Substitutions in a minibinder against a dioxygenase ferredoxin subunit

The target is the ferredoxin subunit of 3-phenylpropionate/trans-cinnamate dioxygenase from Bacillales. The site spans helices, strands and loops, and includes both acidic and hydrophobic side chains.

Target sequence: MQHTEGSNPVSDNAYIYVCSSSELEEDDLFECEIGTETVVVGRGEGNVYAVQGICSHAYAELADGELDGTCLTCPLHFACFDIRDGSVLEGPADTPLQVYKAIEADGSIWVSRERG

Starting binder, 92 residues: SKLFDGFNIDPAFYKRSENFYKRMIAKAKAKRKLLKAEAKRVKALIKAAGGKDPKLLEEYGKLLRKIAMAEYKIRRFREILRQLREWKRAQQ

Predicted structure:
């Protein structure tokens, strides 16, 4: 159920509300679902990013991992990804994470329903 | 030990995993301590302002939610660490 009201500058149902800007501090990770896909939203070096929330190496929720700068570390086998573009920084993963658009506007954080 | 089913034990993997989860627990505990101190300060400010300042009340609520998240992470990583140790014991 979408709760986007007409007061939001990101109009319609193209974006899903995640949290307020103040609830996502530097290095924080928030998990959300877009359709049937798990997505992780994080603040790295001041910016908000959204990527596939399940590690591409093995089933592990990346929201349980660690974000340090822009390096996202999976909690299970410690694959490392660049949260900015989903690229693999350190194995054992060898497949990039899917990327989603994230918008921070008017004190709120939103993620696109579409992959970016 | 469902998290680690299907993995072969490697002493280096086990040690790296154990150290990671211990560090994540320590990090969450440190964050909880700082958040509880800040929540105590904000609560005192709320009382000093007559208990009705909406910005202070909102800030206090955000701090309580952050504390709850830190407490969840502590419990979550302790459970993962317990499962890792159980998995290692079962491989011997």
């Amino acid at each position: 159920m979408q709760h986007t009201e007409g007061s939001n500058p990101v109009s319609d149902n193209a974006y899903i509300y995640v949290c307020s800007s103040s609830e996502l501090e530097e290095d924080d990770l928030f998990e959300c679902e877009i359709g049937t896909e798990t997505v992780v939203v994080g603040r790295g070096e001041g910016n908000v990013y959204a990527v596939q929330g399940i590690c591409s190496h093995a089933y592990a929720e990346l929201a349980d991992g660690e974000l340090d700068g822009t390096c996202l570390t999976c909690p299970l086998h410690f694959a490392c990804f660049d949260i900015r573009d989903g690229s693999v920084l350190e194995g054992p993963a060898d497949t990039p994470l899917q990327v989603y658009k994230a918008i921070e506007a008017d004190g709120s954080i939103w993620v696109s329903r579409e992959r970016g | 030990s469902k998290l680690f089913d299907g993995f072969n034990i490697d002493p280096a993997f086990y040690k790296r995993s154990e150290n990671f989860y211990k560090r994540m627990i320590a990090k969450a505990k440190a964050k909880r301590k700082l958040l509880k101190a800040e929540a105590k300060r904000v609560k005192a400010l709320i009382k000093a302002a007559g208990g009705k300042d909406p910005k202070l009340l909102e800030e206090y609520g955000k701090l309580l939610r952050k504390i709850a998240m830190a407490e969840y992470k502590i419990r979550r990583f302790r459970e993962i660490l317990r499962q890792l140790r159980e998995w290692k014991r079962a491989q011997q």

All structures and binding effects here are predicted by computation rather than measured. Each variant is made from, and compared with, the best design so far, called the reference.

1. Binder R23, in helix 1, forms a salt bridge with target E66. If we introduce R23Y, should we expect the binder to improve? Result: No, expect a decline. The variant has no reliable modelled pose, but the likely cost is the loss of a positive charge beside the glutamate. R23 stays.

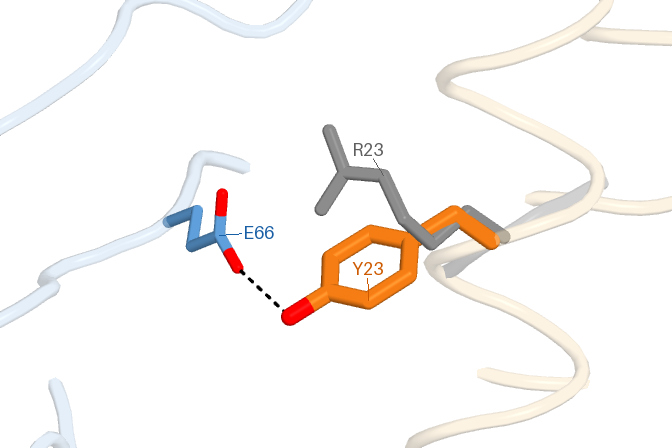
R23Y near target E66, with the old side chain gray, the new one orange and target residues blue. The close-ups each come from a single predicted structure, whose polar contacts are dashed; the text follows the consensus of the predictions, so the two can differ.

2. Binder M24, in helix 1, rests against target E66, and binder F77, in helix 2, against target D64. Does M24Q/F77L bind more tightly or more loosely than the reference? Result: More loosely, by prediction. Its placement on the target is uncertain. Either substitution could weaken the packing, and their effects cannot be separated. Neither is kept.

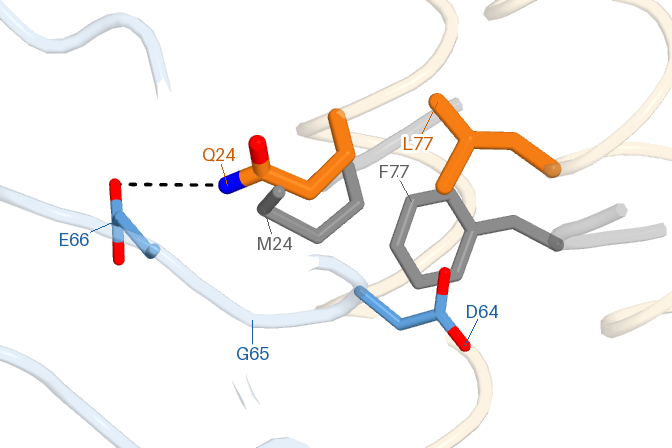
M24Q/F77L with target D64, G65 and E66.

3. Binder F7, in a loop, lies against target L76 and H77. Is the F7M variant a stronger binder? Result: No, it is predicted to bind about as well. Methionine touches the same two residues, and binder K66 gains contact with target E23. A flexible hydrophobic chain seems able to stand in for the ring, but the reference keeps F7.

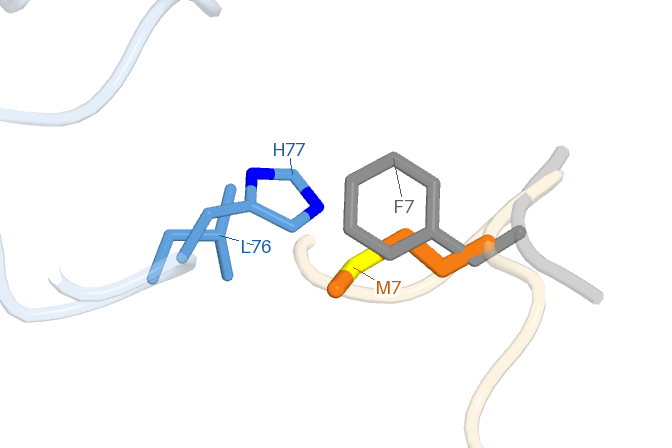
F7M with target L76 and H77.

4. Binder F20, in helix 1, sits against target E66, P75 and F78. Is F20I a gain-of-affinity substitution? Result: No, it reduces predicted affinity. No dependable pose emerges, though a shorter, branched side chain probably cannot span the surface that the ring covers. F20 stays.

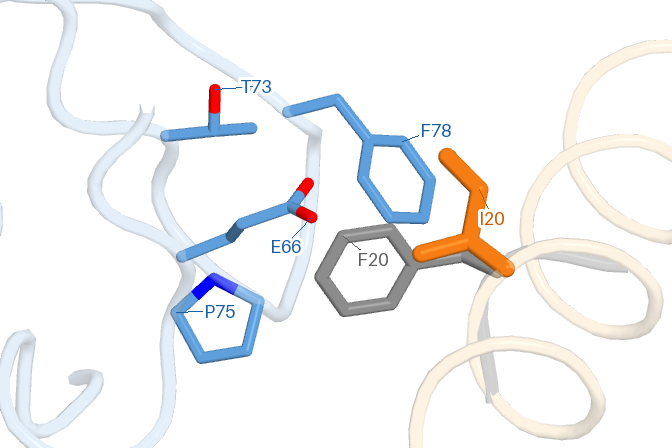
F20I laid onto the earlier design's pose, with target E66, T73, P75 and F78.

5. Binder R76, in helix 2, lies along target D64 and forms a salt bridge with it. Would R76Y be a stronger or a weaker candidate? Result: Neither; its computed binding seems equivalent. Tyrosine touches D64 without the salt bridge. Binder Y21 gains contact with target F78, while binder F7, R16 and F77 lose contact with target L76, F78 and D64, respectively. The contacts do not explain why these losses cost so little. R76 stays.

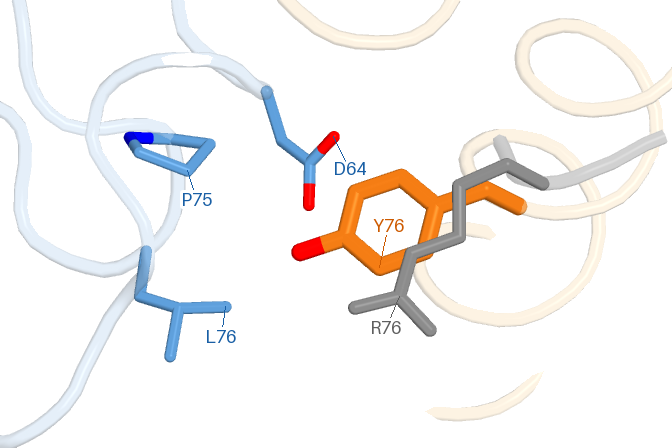
R76Y with target D64, P75 and L76.

6. The ring of binder F20 contacts target E66, P75 and F78. What is the impact of F20A on binding strength? Result: Predicted binding strength decreases. The variant cannot be placed with confidence. Since alanine and isoleucine both fall short, this position appears to need a broad side chain, and F20 is retained.

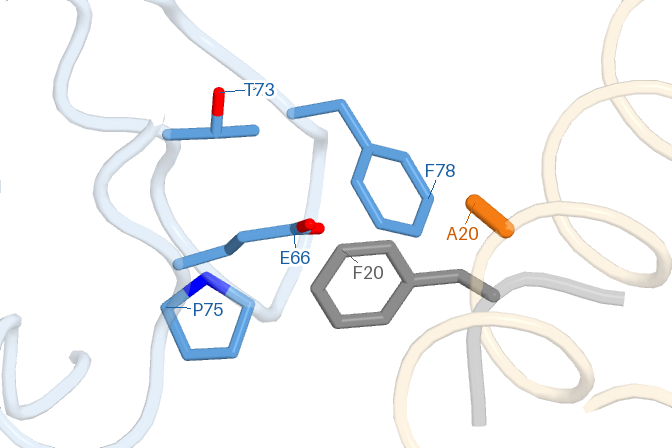
F20A with target E66, T73, P75 and F78.

7. Binder L35, in helix 1, makes no consistent contact with the target. If we introduce L35Y, should we expect the binder to improve? Result: Yes, improvement is expected. Tyrosine lies against target E25 and hydrogen-bonds to it, so its reach and hydroxyl probably help. Binder F13 and M69 gain contact with target L76 and F30, respectively, and binder R76 pairs with target E61. Binder K31 loses its salt bridge to target E25, and binder K62 its hydrogen bond to target S22. This variant becomes the reference.

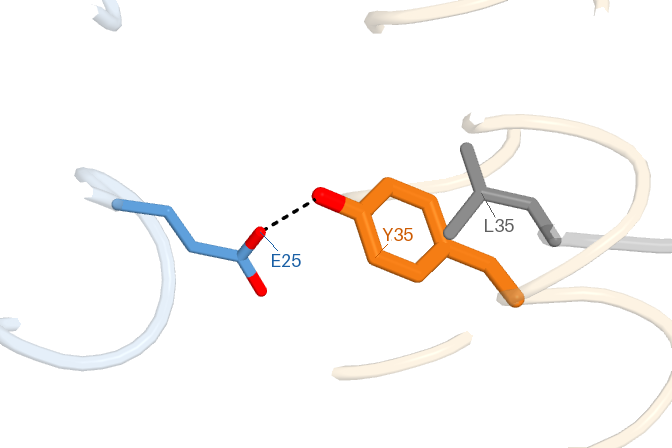
L35Y with target E25.

8. Binder K73, in helix 2, hydrogen-bonds to the backbone of target L29 and A63. Does K73I bind more tightly or more loosely than the reference? Result: More loosely, as modelled. Isoleucine finds no lasting partner, and the contacts of binder F13 with target L76 and binder M69 with target F30 disappear. Reaching those backbone carbonyls probably takes a long hydrogen-bond donor. K73 stays.

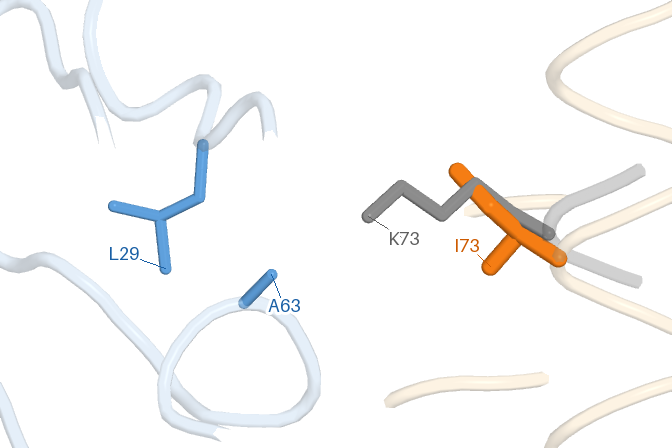
K73I with target L29 and A63.

9. Binder K62, in helix 2, only grazes target S20, S22 and E23. Is the K62Q variant a stronger binder? Result: No, it is expected to bind about as well. Glutamine hydrogen-bonds to target S22, which may simply offset the loss of a positive charge near an acidic surface. K62 stays.

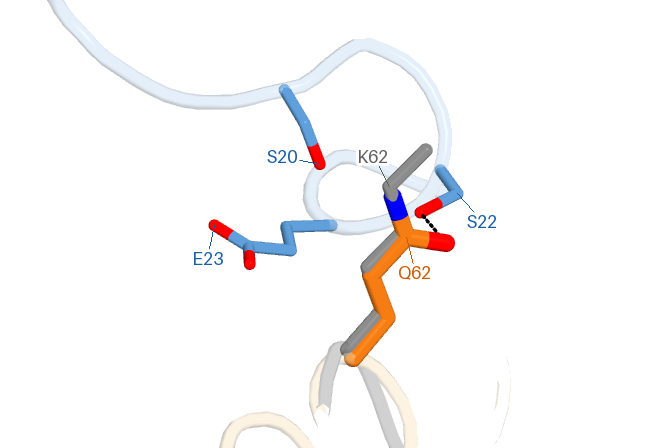
K62Q with target S20, S22 and E23.

10. In helix 1, binder S17 just brushes target F78, and binder L34 has no stable target contact. Is S17L/L34R a gain-of-affinity pair? Result: Yes, predicted affinity improves greatly. L17 nestles against target L76 and F78, while R34 forms a salt bridge with target E25. Added hydrophobic burial and charge pairing could both contribute, and this variant cannot divide the credit. Both substitutions enter the reference.

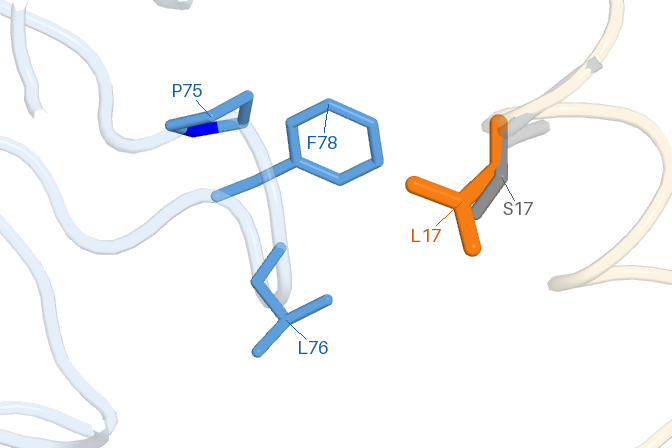
S17L with target P75, L76 and F78.

11. Binder Y35 rests on target E25 and hydrogen-bonds to it. Would Y35D be a stronger or a weaker candidate? Result: Weaker, the prediction suggests. Aspartate puts a negative charge close to E25. Repulsion and the missing tyrosine contacts probably outweigh the salt bridge that binder K31 regains with that glutamate. Y35 stays.

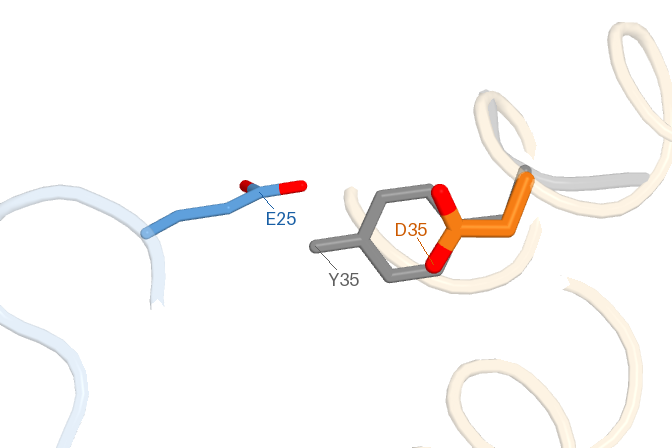
Y35D with target E25.

12. Binder R16, in helix 1, leans on target F78. What is the impact of R16Y on binding strength? Result: Predicted binding strength decreases sharply. A rigid ring may not fit where the flexible arginine does, but there is no trustworthy pose to check this against. R16 stays.

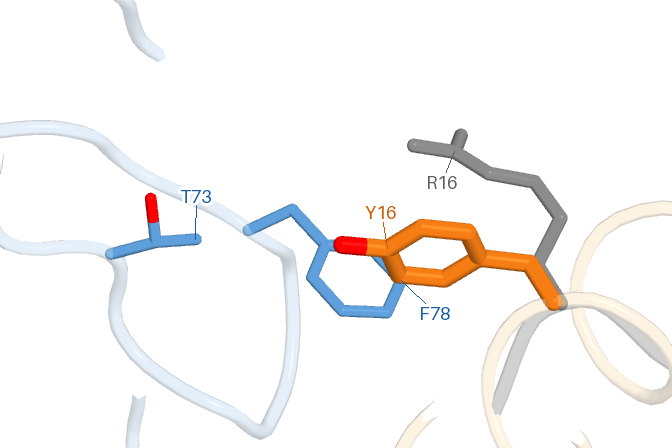
R16Y laid onto the earlier design's pose, with target T73 and F78.

13. Binder K27, in helix 1, forms a salt bridge with target E66, and binder F77 contacts target D64. If we introduce K27Y/F77G, should we expect the binder to improve? Result: No, expect a large decline. The bound arrangement is uncertain. Tyrosine removes a charge, while glycine removes a side chain and may destabilize helix 2, so either or both could be responsible. Neither is kept.

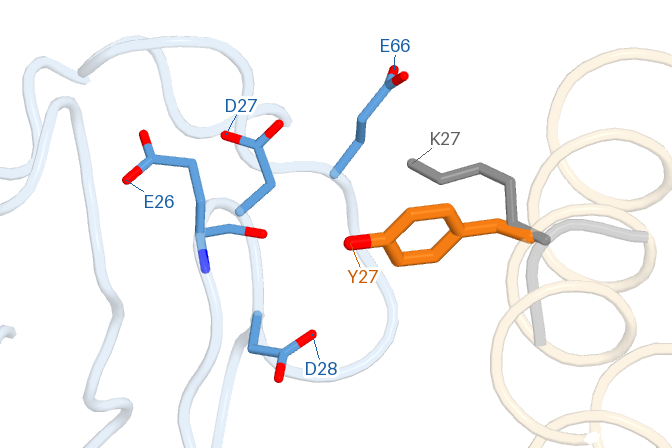
K27Y with target E26, D27, D28 and E66.

14. Binder F77 holds its ring against target D64. Does F77H bind more tightly or more loosely than the reference? Result: More tightly, by prediction. The new histidine hydrogen-bonds to the backbone of D64. A ring with polar nitrogens probably suits this acidic spot better than a purely hydrophobic one. F77H is carried forward.

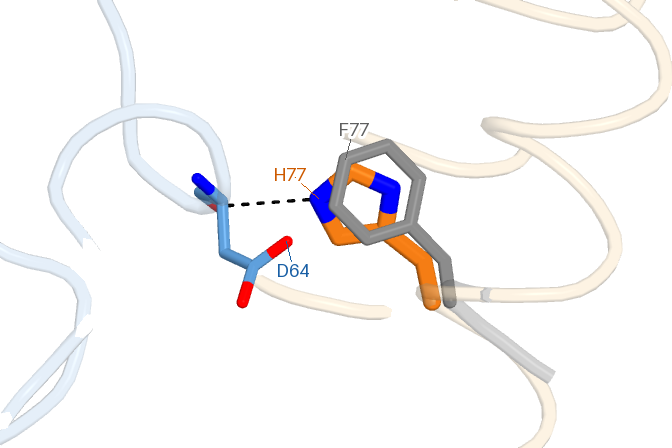
F77H with target D64.

15. Binder L17 fits against target L76 and F78. Is the L17F variant a stronger binder? Result: No, it is predicted to be much weaker. Phenylalanine touches both residues, but binder F4 and F7 lose contact with target L76, and binder R65 no longer lies against target E23. The larger ring may crowd the binder's loop away from the target. L17 stays.

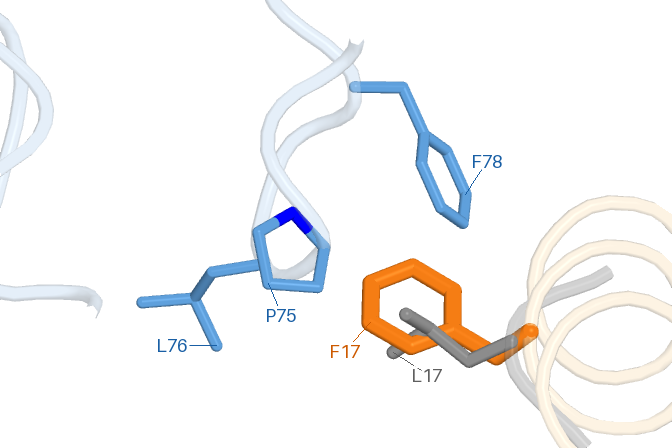
L17F with target P75, L76 and F78.

16. Binder F7 contacts target L76 and H77, and binder K27 pairs with target E66. Is F7R/K27F a gain-of-affinity pair? Result: No, it greatly reduces predicted affinity. No convincing pose is found. A charge beside target L76 and the loss of one beside target E66 are both plausible causes, though neither is isolated. The reference is unchanged.

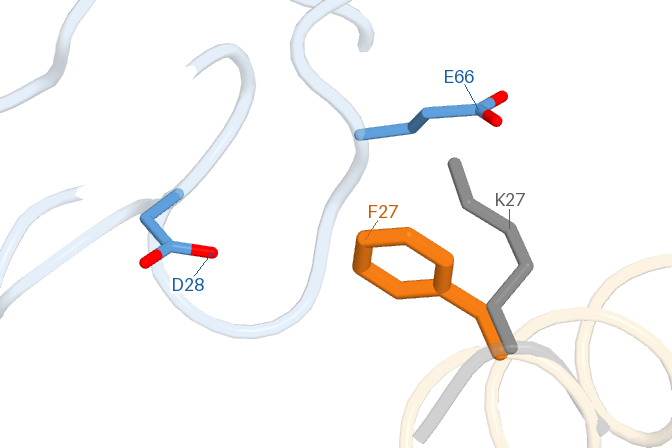
K27F laid onto the earlier design's pose, with target D28 and E66.

17. Binder L17 touches target L76 and F78. Would its isomeric variant, L17I, be a stronger or a weaker candidate? Result: Weaker, as computed. Isoleucine keeps both contacts, and binder Y21 now touches target D64. However, two hydrogen bonds to the target backbone disappear, from binder Y21 to target P75 and from binder H77 to target D64. Branching closer to the main chain may shift how the helices sit. L17 stays.

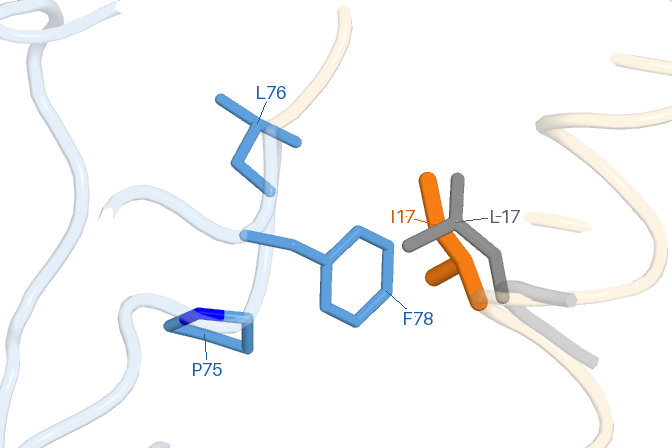
L17I with target P75, L76 and F78.

18. Binder I80, in helix 2, sits against target D64. What is the impact of I80M on binding strength? Result: Predicted binding strength increases. Methionine keeps that contact and also touches target P75, probably because its unbranched chain reaches farther. Binder L3 gains contact with target L76 and binder H77 settles against target D64, while binder Y21 loses its packing against target P75. I80M is carried forward.

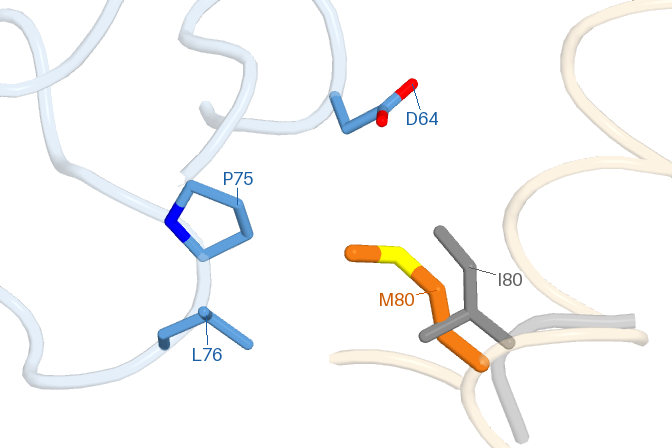
I80M with target D64, P75 and L76.

The best design overall is S17L/L34R/Y35-bearing helix 1 paired with a revised helix 2, in full S17L/L34R/L35Y/F77H/I80M. It is predicted to bind far better than the start, and its interface is modelled with confidence.

Final sequence: SKLFDGFNIDPAFYKRLENFYKRMIAKAKAKRKRYKAEAKRVKALIKAAGGKDPKLLEEYGKLLRKIAMAEYKIRRHREMLRQLREWKRAQQ

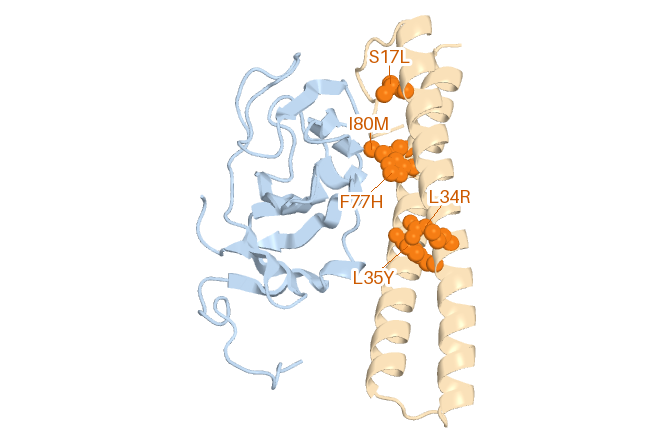
The final complex, with the target pale blue, the binder pale orange and side chains that differ from the start as orange spheres.

The predictions favor close, mostly hydrophobic coverage of target P75, L76, H77 and F78, supplied by binder L3, F4, F7, F13, R16, L17, F20 and M80. Shape matters here: binder position 17 prefers leucine to isoleucine or phenylalanine, 20 a broad ring to smaller side chains, 16 arginine to tyrosine, and 80 methionine to isoleucine. Position 7 accepts phenylalanine or methionine.

Against the acidic surface, they favor positive charges and hydrogen-bond donors. Binder R23 and K27 meet target E66, binder K31 target D28, binder R65 target E23, and binder R34, Y35 and K66 target E25. Binder Y21, K73 and H77 add hydrogen bonds to the target backbone, while binder positions 62 and 76 tolerate glutamine and tyrosine, respectively. The predictions disfavor an acid facing target E25, aromatic replacements for the positive charges beside target E66, and a short hydrophobic side chain at binder position 73.